The target is a bacterial DNA helicase.

Target sequence: MAVEPEFFPQYDELPKEIKKKLKKQLSYLKDNPRHNSLQIHKLEGTDFLEFYIDKGYRCVFKQEGNVYKLYFVGTHKLIDRF

Starting antibody Fv, numbered sequentially along each chain: VH: QVQLQESGPGLVKPSETLSLTCTVSGFSVSKYIHHWVRQAPGKGLEWLGVIDKKGDTDYNTPFTSRLTISVDTSKNQFSLKLSSVTAADTAVYYCAREGGAAMAHWGQGTLVTVSS VL: EIVLTQSPDFQSVTPKEKVTITCRASQSVVFFLHWYQQKPDQSPKLLIKHIEYLQSGIPSRFSGSGSGTDFTLTINSLEAEDAATYYCQQDFDEVLTFGQGTKLEIK

The two are predicted to dock like this:
């Protein structure tokens, strides 16, 4: 798994509980990307995918070959501008 | 300026409770995530536990029954209590603040010796 | 429960040499791996977070690399002040763990 540098400032600002949930979702993304809690879907009009962290938080990513690359994490309102 | 300072007794008798306080300055204790880490003489670093902004804690597995981490926002402090200590609990104890991720700010450490 | 194994445990090094320290995780920590420096009688100091991101004030001779389970801290041209013990640490799991440490001494 790879990460764009812009991801880290957003990750660092997440609440501890959201960081914990994100790590659980990253484990699923690695081991079972069809896990129901991820709810992976394509962001309309883009090549980006997103998975759910919880009701208010999302993570935006791409699959680049055999590697998932993380681009953005934050609230779903911030994702709408992506 | 961000500072953390450990304080408490340097000597604790076996079977008693080790109690330490970390006084923080330059920031509000309730706005950050805080950790306790220890280091036995000549040994490596051992994570003890964490307290988050809401006061929720997670403890390292061997300590779940003996360790309590708490916060006092009015004093700008957070604390560690380790019950039923033995000589194996002799170590330098550090408090630390998480800087978004990882432990970016550390106290200078305080040696606690468990001895009769 | 994630074990981090560093190599070597100890290394005596001549100034100006390149030093490489490895950290191997018992399972993937994704990118949740950090490096600390601890000089004698001092608190640990965060050098690098998230594999490769150098902290403010840390000299550029330090770098990190790796992914998943295999990670490396590199000191490109060792200075005398770099004599210290180095630890990797993961925070992927709910239980945080440190590597056992790598002690560097100056010849």
């Amino acid at each position: 798994m790879a990460v764009e540098p812009e991801f880290f400032p957003q990750y660092d600002e997440l609440p501890k509980e959201i960081k914990k949930k994100l790590k659980k979702q990253l484990s699923y993304l690695k081991d079972n990307p069809r896990h129901n809690s991820l709810q992976i879907h394509k962001l309309e009009g883009t090549d980006f995918l997103e998975f759910y962290i919880d009701k208010g938080y999302r993570c935006v990513f791409k699959q680049e070959g055999n590697v998932y690359k993380l681009y953005f994490v934050g609230t779903h309102k911030l994702i709408d501008r992506f | 300026q961000v500072q953390l300072q450990e304080s408490g007794p340097g000597l604790v008798k076996p079977s008693e409770t080790l109690s330490l306080t970390c006084t923080v300055s330059g920031f509000s204790v309730s706005k950050y995530i805080h950790h306790w880490v220890r280091q036995a003489p000549g040994k490596g670093l051992e994570w003890l536990g964490v307290i988050d902004k809401k006061g929720d804690t997670d403890y390292n597995t061997p300590f779940t029954s003996r360790l309590t981490i708490s916060v006092d926002t009015s004093k700008n402090q957070f604390s560690l209590k380790l019950s039923s200590v033995t000589a194996a609990d002799t170590a330098v104890y550090y408090c630390a603040r998480e800087g978004g991720a990882a432990m970016a700010h550390w106290g200078q450490g305080t040696l606690v010796t468990v001895s009769s | 429960e994630i074990v981090l194994t560093q190599s070597p445990d100890f290394q005596s090094v001549t100034p100006k040499e390149k030093v490489t320290i490895t950290c191997r995780a018992s399972q993937s920590v994704v990118f949740f791996l950090h490096w600390y420096q601890q000089k004698p009688d001092q608190s640990p100091k965060l050098l690098i977070k998230h594999i490769e991101y150098l902290q403010s004030g840390i000299p550029s001779r330090f770098s990190g690399s790796g992914s998943g389970t295999d990670f490396t801290l590199t000191i490109n041209s060792l200075e005398a002040e770099d004599a210290a013990t180095y630890y990797c640490q993961q925070d992927f799991d709910e239980v945080l763990t440190f590597g056992q440490g790598t002690k560097l001494e100056i010849k």

Every effect below reflects how a structure prediction model rates the interface, so structures and outcomes are computed, not measured.

## Candidate 1

With heavy G99Q and light V95P, the modelled interaction gets much stronger. Neither original residue has a steady target contact. Heavy Gln99 only grazes target Asp12, and light Pro95 stays unengaged. Nearby, heavy Gly100 and Ala101 gain backbone hydrogen bonds to target Asp12, while light Glu94 loses its salt bridge to target Lys20. Both mutations restrict backbone freedom, so they may act through loop shape. This becomes the parent sequence.

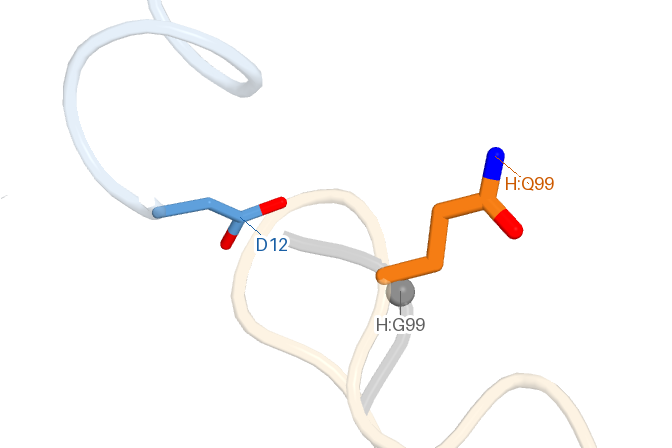
Heavy G99Q near target Asp12, with the old binder laid onto the new pose, the old side chain gray, the new one orange and the target blue. Only one of the repeated predictions is pictured each time, with dashes for its possible hydrogen bonds; only those that persist from model to model count as bonds in the text.

## Candidate 2

Heavy Q99D with light F32Y and L54P ranks far worse, and the parent sequence stays. No reliable pose emerges to explain why. Heavy Asp99 could be repelled by target Asp12, light Tyr32 adds a hydroxyl where phenylalanine lies against target Tyr11, Lys23 and Leu26, and light Pro54 could distort CDR-L2.

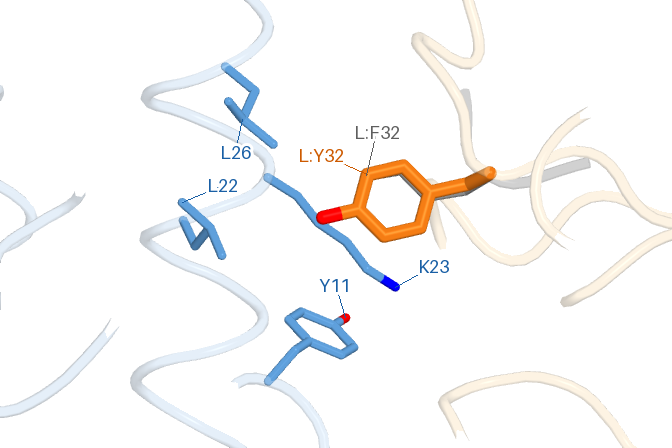
Light F32Y beside target Tyr11, Leu22, Lys23 and Leu26.

## Candidate 3

Heavy G100M and A101R make predicted affinity fall sharply, and both are dropped. In the parent sequence, both positions hydrogen bond to target Asp12 through their backbones, and heavy Ala101 rests against target Tyr11. Two long side chains may crowd this close approach, though the new pose is too uncertain to tell.

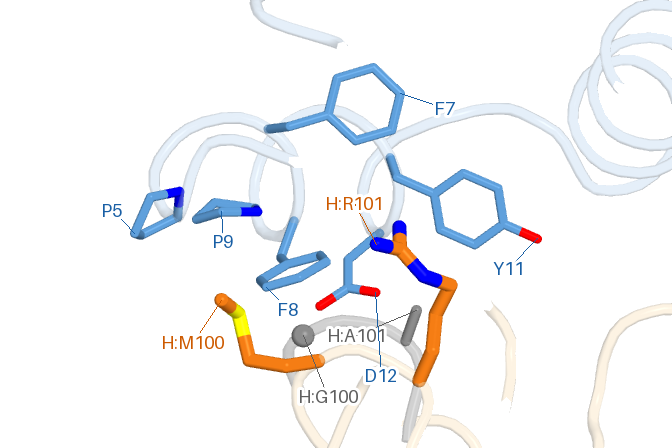
Heavy G100M and A101R near target Phe8, Pro9, Tyr11 and Asp12.

## Candidate 4

For light F32D, Y53F and F92W, the predicted effect is about neutral. Light Asp32 gives up packing against target Lys23 and Leu26 for a salt bridge to Lys23 and a hydrogen bond to Tyr11, while light Trp92 reaches target Leu26. Light Phe53 keeps contact with target Phe8 and adds Pro5, but loses the hydrogen bond to the target Val3 backbone. The pose shifts, and heavy Gly100 and Ala101 lose their bonds to target Asp12. Gains and losses seem to cancel, and the parent sequence stays.

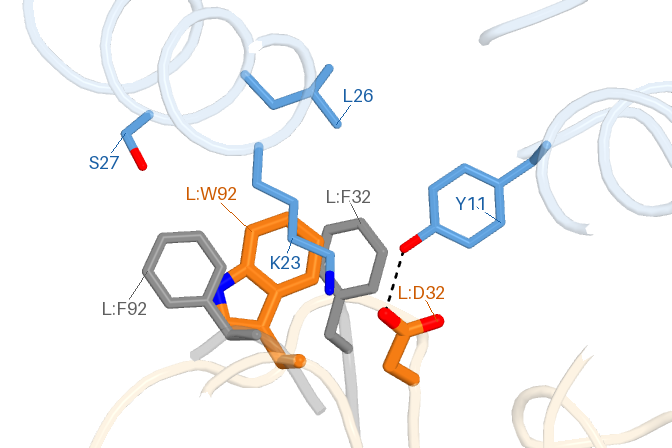
Light F32D and F92W with target Tyr11, Lys23, Leu26 and Ser27.

## Candidate 5

The modelled interface improves with heavy A102P, which is carried forward. Neither alanine nor proline steadily touches the target, so the ring probably helps by shaping CDR-H3. Heavy Ile33 and Asp52 now meet target Lys16, and heavy Asp58 forms a salt bridge with target Lys20, although heavy Ala101 lets go of target Tyr11 and Asp12.

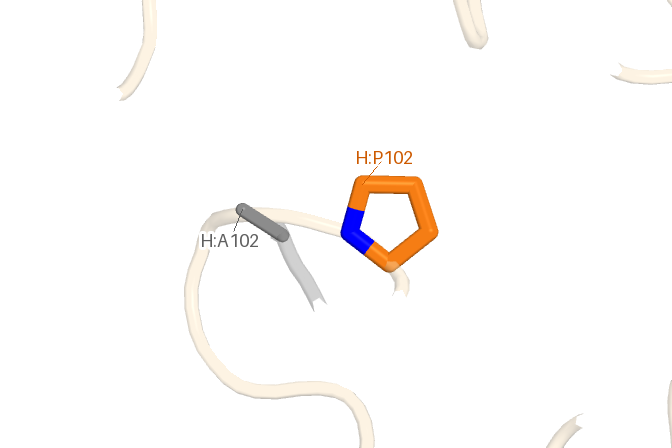
Heavy A102P, with the old binder laid onto the new pose and no target residue close enough to draw.

## Candidate 6

Combining heavy G100R with light F31S and Y53I has a strongly negative predicted effect, and the set is discarded. The new contacts are uncertain. Serine probably cannot cover target Met1, Val3, Leu26 and Leu70 as light Phe31 does, and light Ile53 lacks the hydroxyl that bonds to the target Val3 backbone. Heavy Arg100 also adds bulk beside target Asp12.

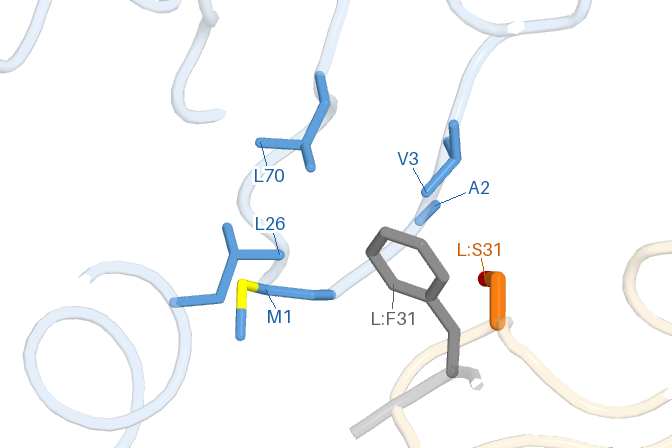
Light F31S facing target Met1, Val3, Leu26 and Leu70.

## Candidate 7

With heavy D52Y and Q99Y plus light V30W, the modelled interaction gets much weaker, so none is kept. The original residues sit by target Lys16, Asp12 and Met1, respectively. Three large aromatics may not fit there, but without a dependable pose the cause stays open.

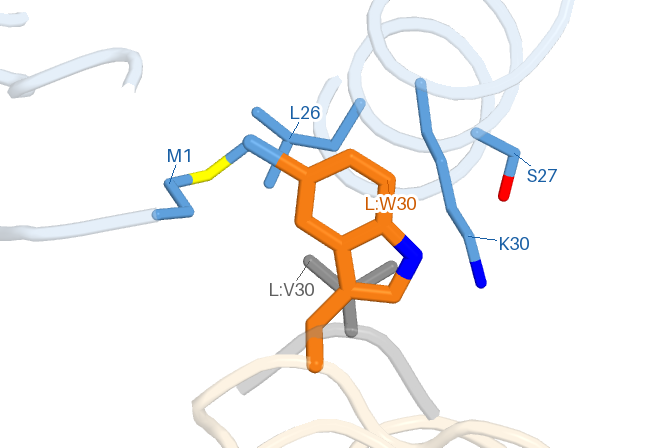
Light V30W near target Met1, Leu26, Ser27 and Lys30.

## Candidate 8

Heavy G100R alone ranks worse and is set aside. Arginine keeps the backbone hydrogen bond to target Asp12 and adds packing against target Phe8, so the contacts do not explain the decline. A positive charge may be unwelcome near this lysine-rich surface. The larger drop in candidate 6 suggests that its light mutations add to the damage.

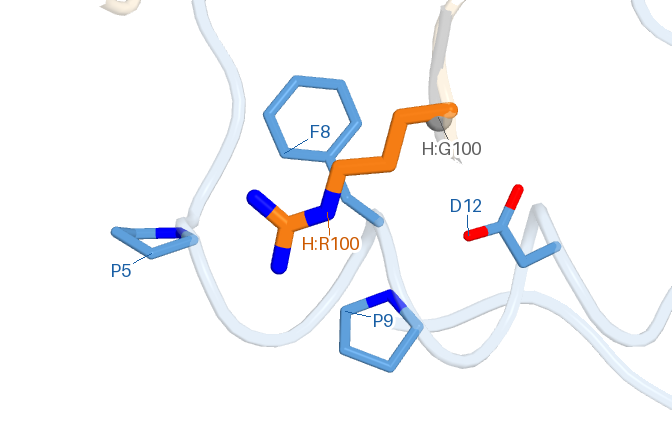
Heavy G100R beside target Pro5, Phe8, Pro9 and Asp12.

## Candidate 9

Heavy K53R and G100D with light F31L make predicted affinity rise, and all three enter the parent sequence. Where lysine only skims the target, heavy Arg53 hydrogen bonds to the backbone of target Asp12 and Leu14, a task suited to its several donor groups. Heavy Asp100 keeps the backbone bond to target Asp12 and meets Phe8, though it brings two negative charges close. Light Leu31 retains only target Met1 from the hydrophobic patch. The new hydrogen bonds may outweigh these costs, but no mutation is isolated.

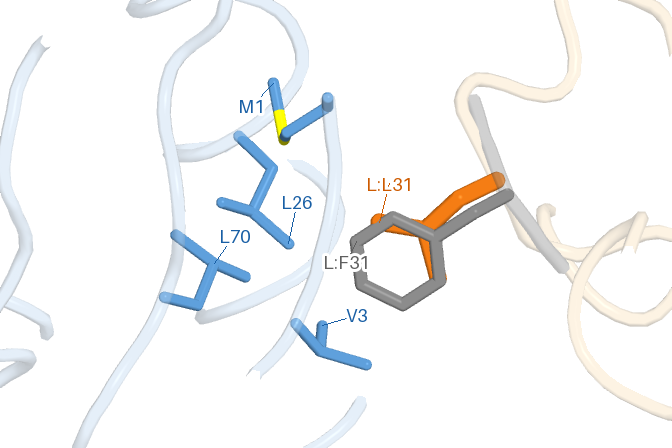
Light F31L with target Met1, Val3, Leu26 and Leu70.

## Candidate 10

After heavy E98Y, the modelled interface deteriorates severely, and glutamate is retained. Heavy Glu98 forms a salt bridge with target Lys19 that neutral tyrosine cannot reproduce. Losing that pairing, or adding ring bulk, plausibly explains why the antibody can no longer be placed with confidence.

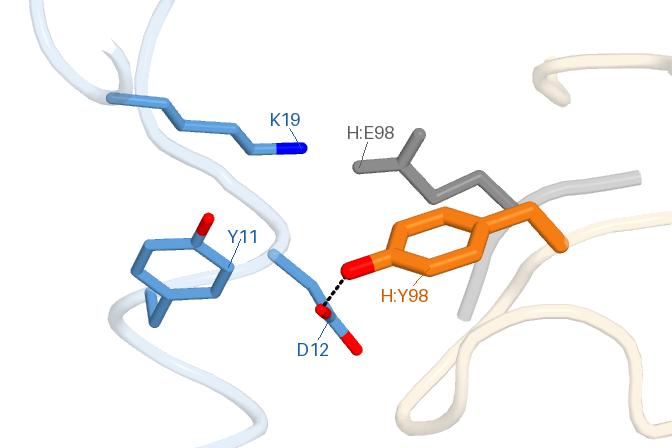
Heavy E98Y near target Tyr11, Asp12 and Lys19.

## Candidate 11

Heavy V50E and D52W have a negative predicted effect and are not adopted. Heavy Glu50 makes no lasting contact where valine brushes target Lys16. Heavy Trp52 keeps the contact with target Lys16 and adds Lys19, but heavy Arg53 loses its bond to the target Leu14 backbone. The extra packing apparently fails to offset that loss or the relocated negative charge.

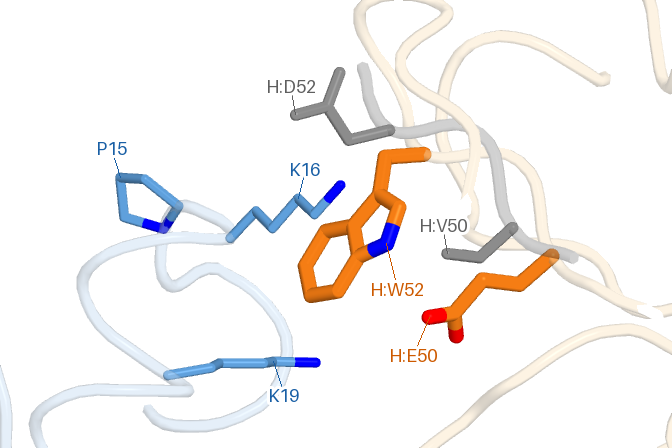
Heavy V50E and D52W beside target Pro15, Lys16 and Lys19.

## Candidate 12

With the reversion heavy Q99G, predicted affinity falls, so glutamine stays. Both residues make only marginal target contact, yet with glycine, heavy Asp100 loses its backbone bond to target Asp12 and its packing against Phe8. A new salt bridge from heavy Lys54 to target Glu17 comes with like-charge approaches nearby. This supports an indirect role for heavy Gln99 in positioning the loop.

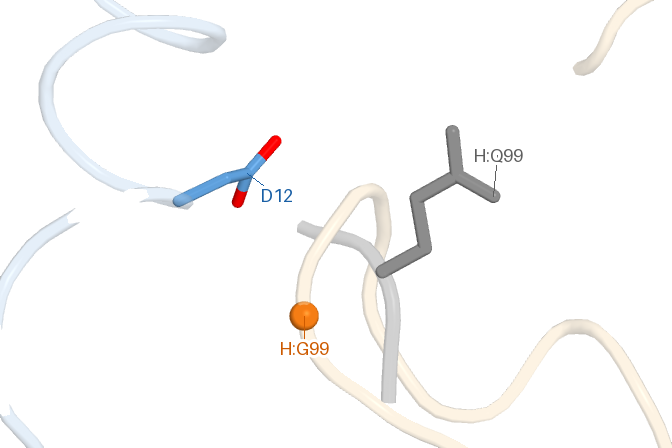
Heavy Q99G near target Asp12, with the old binder laid onto the new pose.

## Candidate 13

Heavy I33F with light D91Y ranks about level with the parent sequence, which is retained. Heavy Phe33 extends the packing from target Lys16 to Lys19. Light Tyr91 keeps a backbone hydrogen bond to target Lys23 but forfeits the salt bridge, and heavy Arg53 loses its bond to target Leu14. Added packing may balance the lost polar contacts.

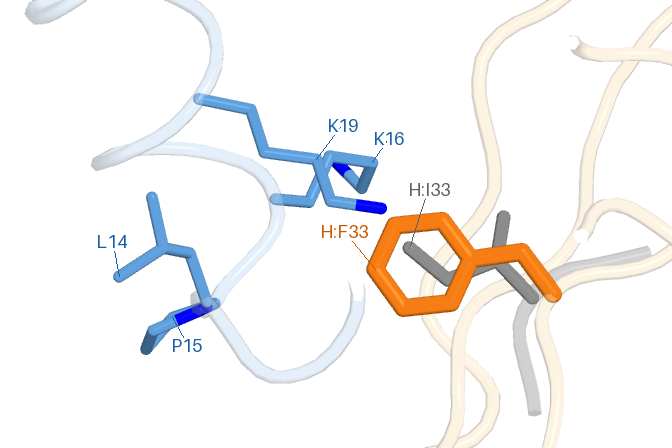
Heavy I33F with target Leu14, Pro15, Lys16 and Lys19.

## Candidate 14

Light E94K makes the modelled interaction far weaker and is rejected. A salt bridge to target Lys20 gives way to a positive charge near target Lys16. Heavy Asp58 also loses target Lys20, and heavy Asp52 loses target Lys16. Since candidate 1 ranks better despite losing the light Glu94 bridge, repulsion and wider disruption probably matter more than that bridge alone.

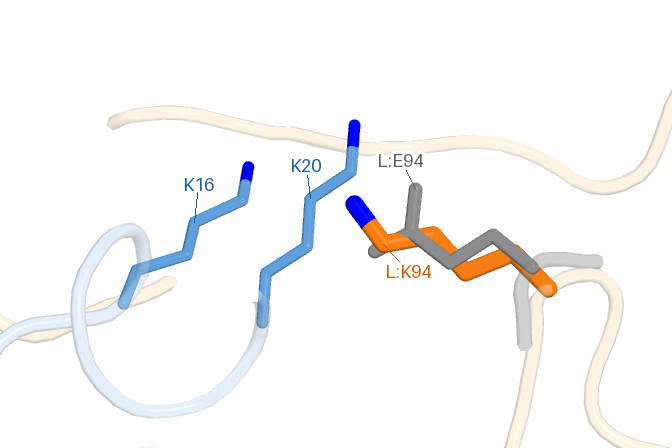
Light E94K near target Lys16 and Lys20.

## Candidate 15

With light S28V, L31F and Y53T, predicted affinity falls steeply, leaving the parent sequence unchanged. Light Val28 settles against target Lys30, which serine only grazes, and light Phe31 regains target Val3, Leu26 and Leu70. Light Thr53, however, loses tyrosine's packing against target Val3 and Phe8 and its hydrogen bond to the Val3 backbone. That loss is the likeliest cause, though Y53T is not tested alone.

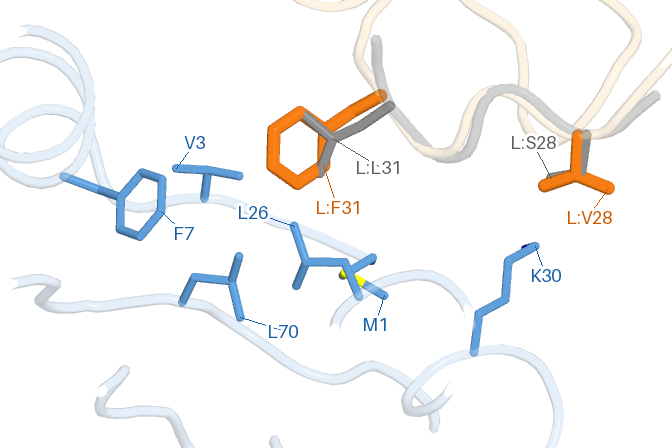
Light L31F and S28V with target Met1, Val3, Leu26, Lys30 and Leu70.

## The resulting design

Candidate 9 is the best overall and ranks far better than the start. It carries heavy K53R, G99Q, G100D and A102P, with light F31L and V95P, and its interface is confidently predicted.

Final sequence: VH: QVQLQESGPGLVKPSETLSLTCTVSGFSVSKYIHHWVRQAPGKGLEWLGVIDRKGDTDYNTPFTSRLTISVDTSKNQFSLKLSSVTAADTAVYYCAREQDAPMAHWGQGTLVTVSS VL: EIVLTQSPDFQSVTPKEKVTITCRASQSVVLFLHWYQQKPDQSPKLLIKHIEYLQSGIPSRFSGSGSGTDFTLTINSLEAEDAATYYCQQDFDEPLTFGQGTKLEIK

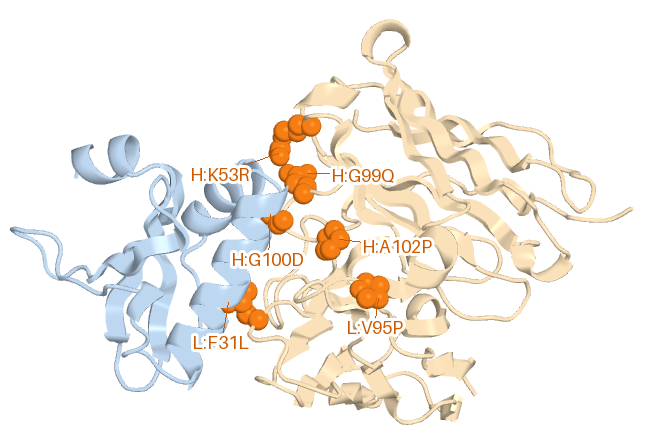
The whole final complex, with the target pale blue, the binder pale orange and side chains that differ from the start as orange spheres.

The predictions favor acidic side chains facing the target's lysines: heavy Asp58 for Lys16 and Lys20, heavy Glu98 for Lys19, and light Glu94 for Lys20. Light Asp91 pairs with target Lys23 but appears more replaceable. Aromatics cover the neighbouring surface, with light His50 and Tyr53 on target Phe8, and light Phe32 and Phe92 around target Lys23. In one combination, phenylalanine at light 53 and aspartate at light 32 are tolerated.

Around target Asp12, the predictions favor hydrogen bonds from heavy Arg53 and the backbone of heavy Asp100, with heavy Gln99 and Pro102 probably shaping CDR-H3. They argue against tyrosine at heavy 98, glycine at heavy 99, arginine at heavy 100 and lysine at light 94. Less certainly, because those mutations come in groups, they also disfavor removing the ring at light 53 or crowding CDR-H3 with long side chains.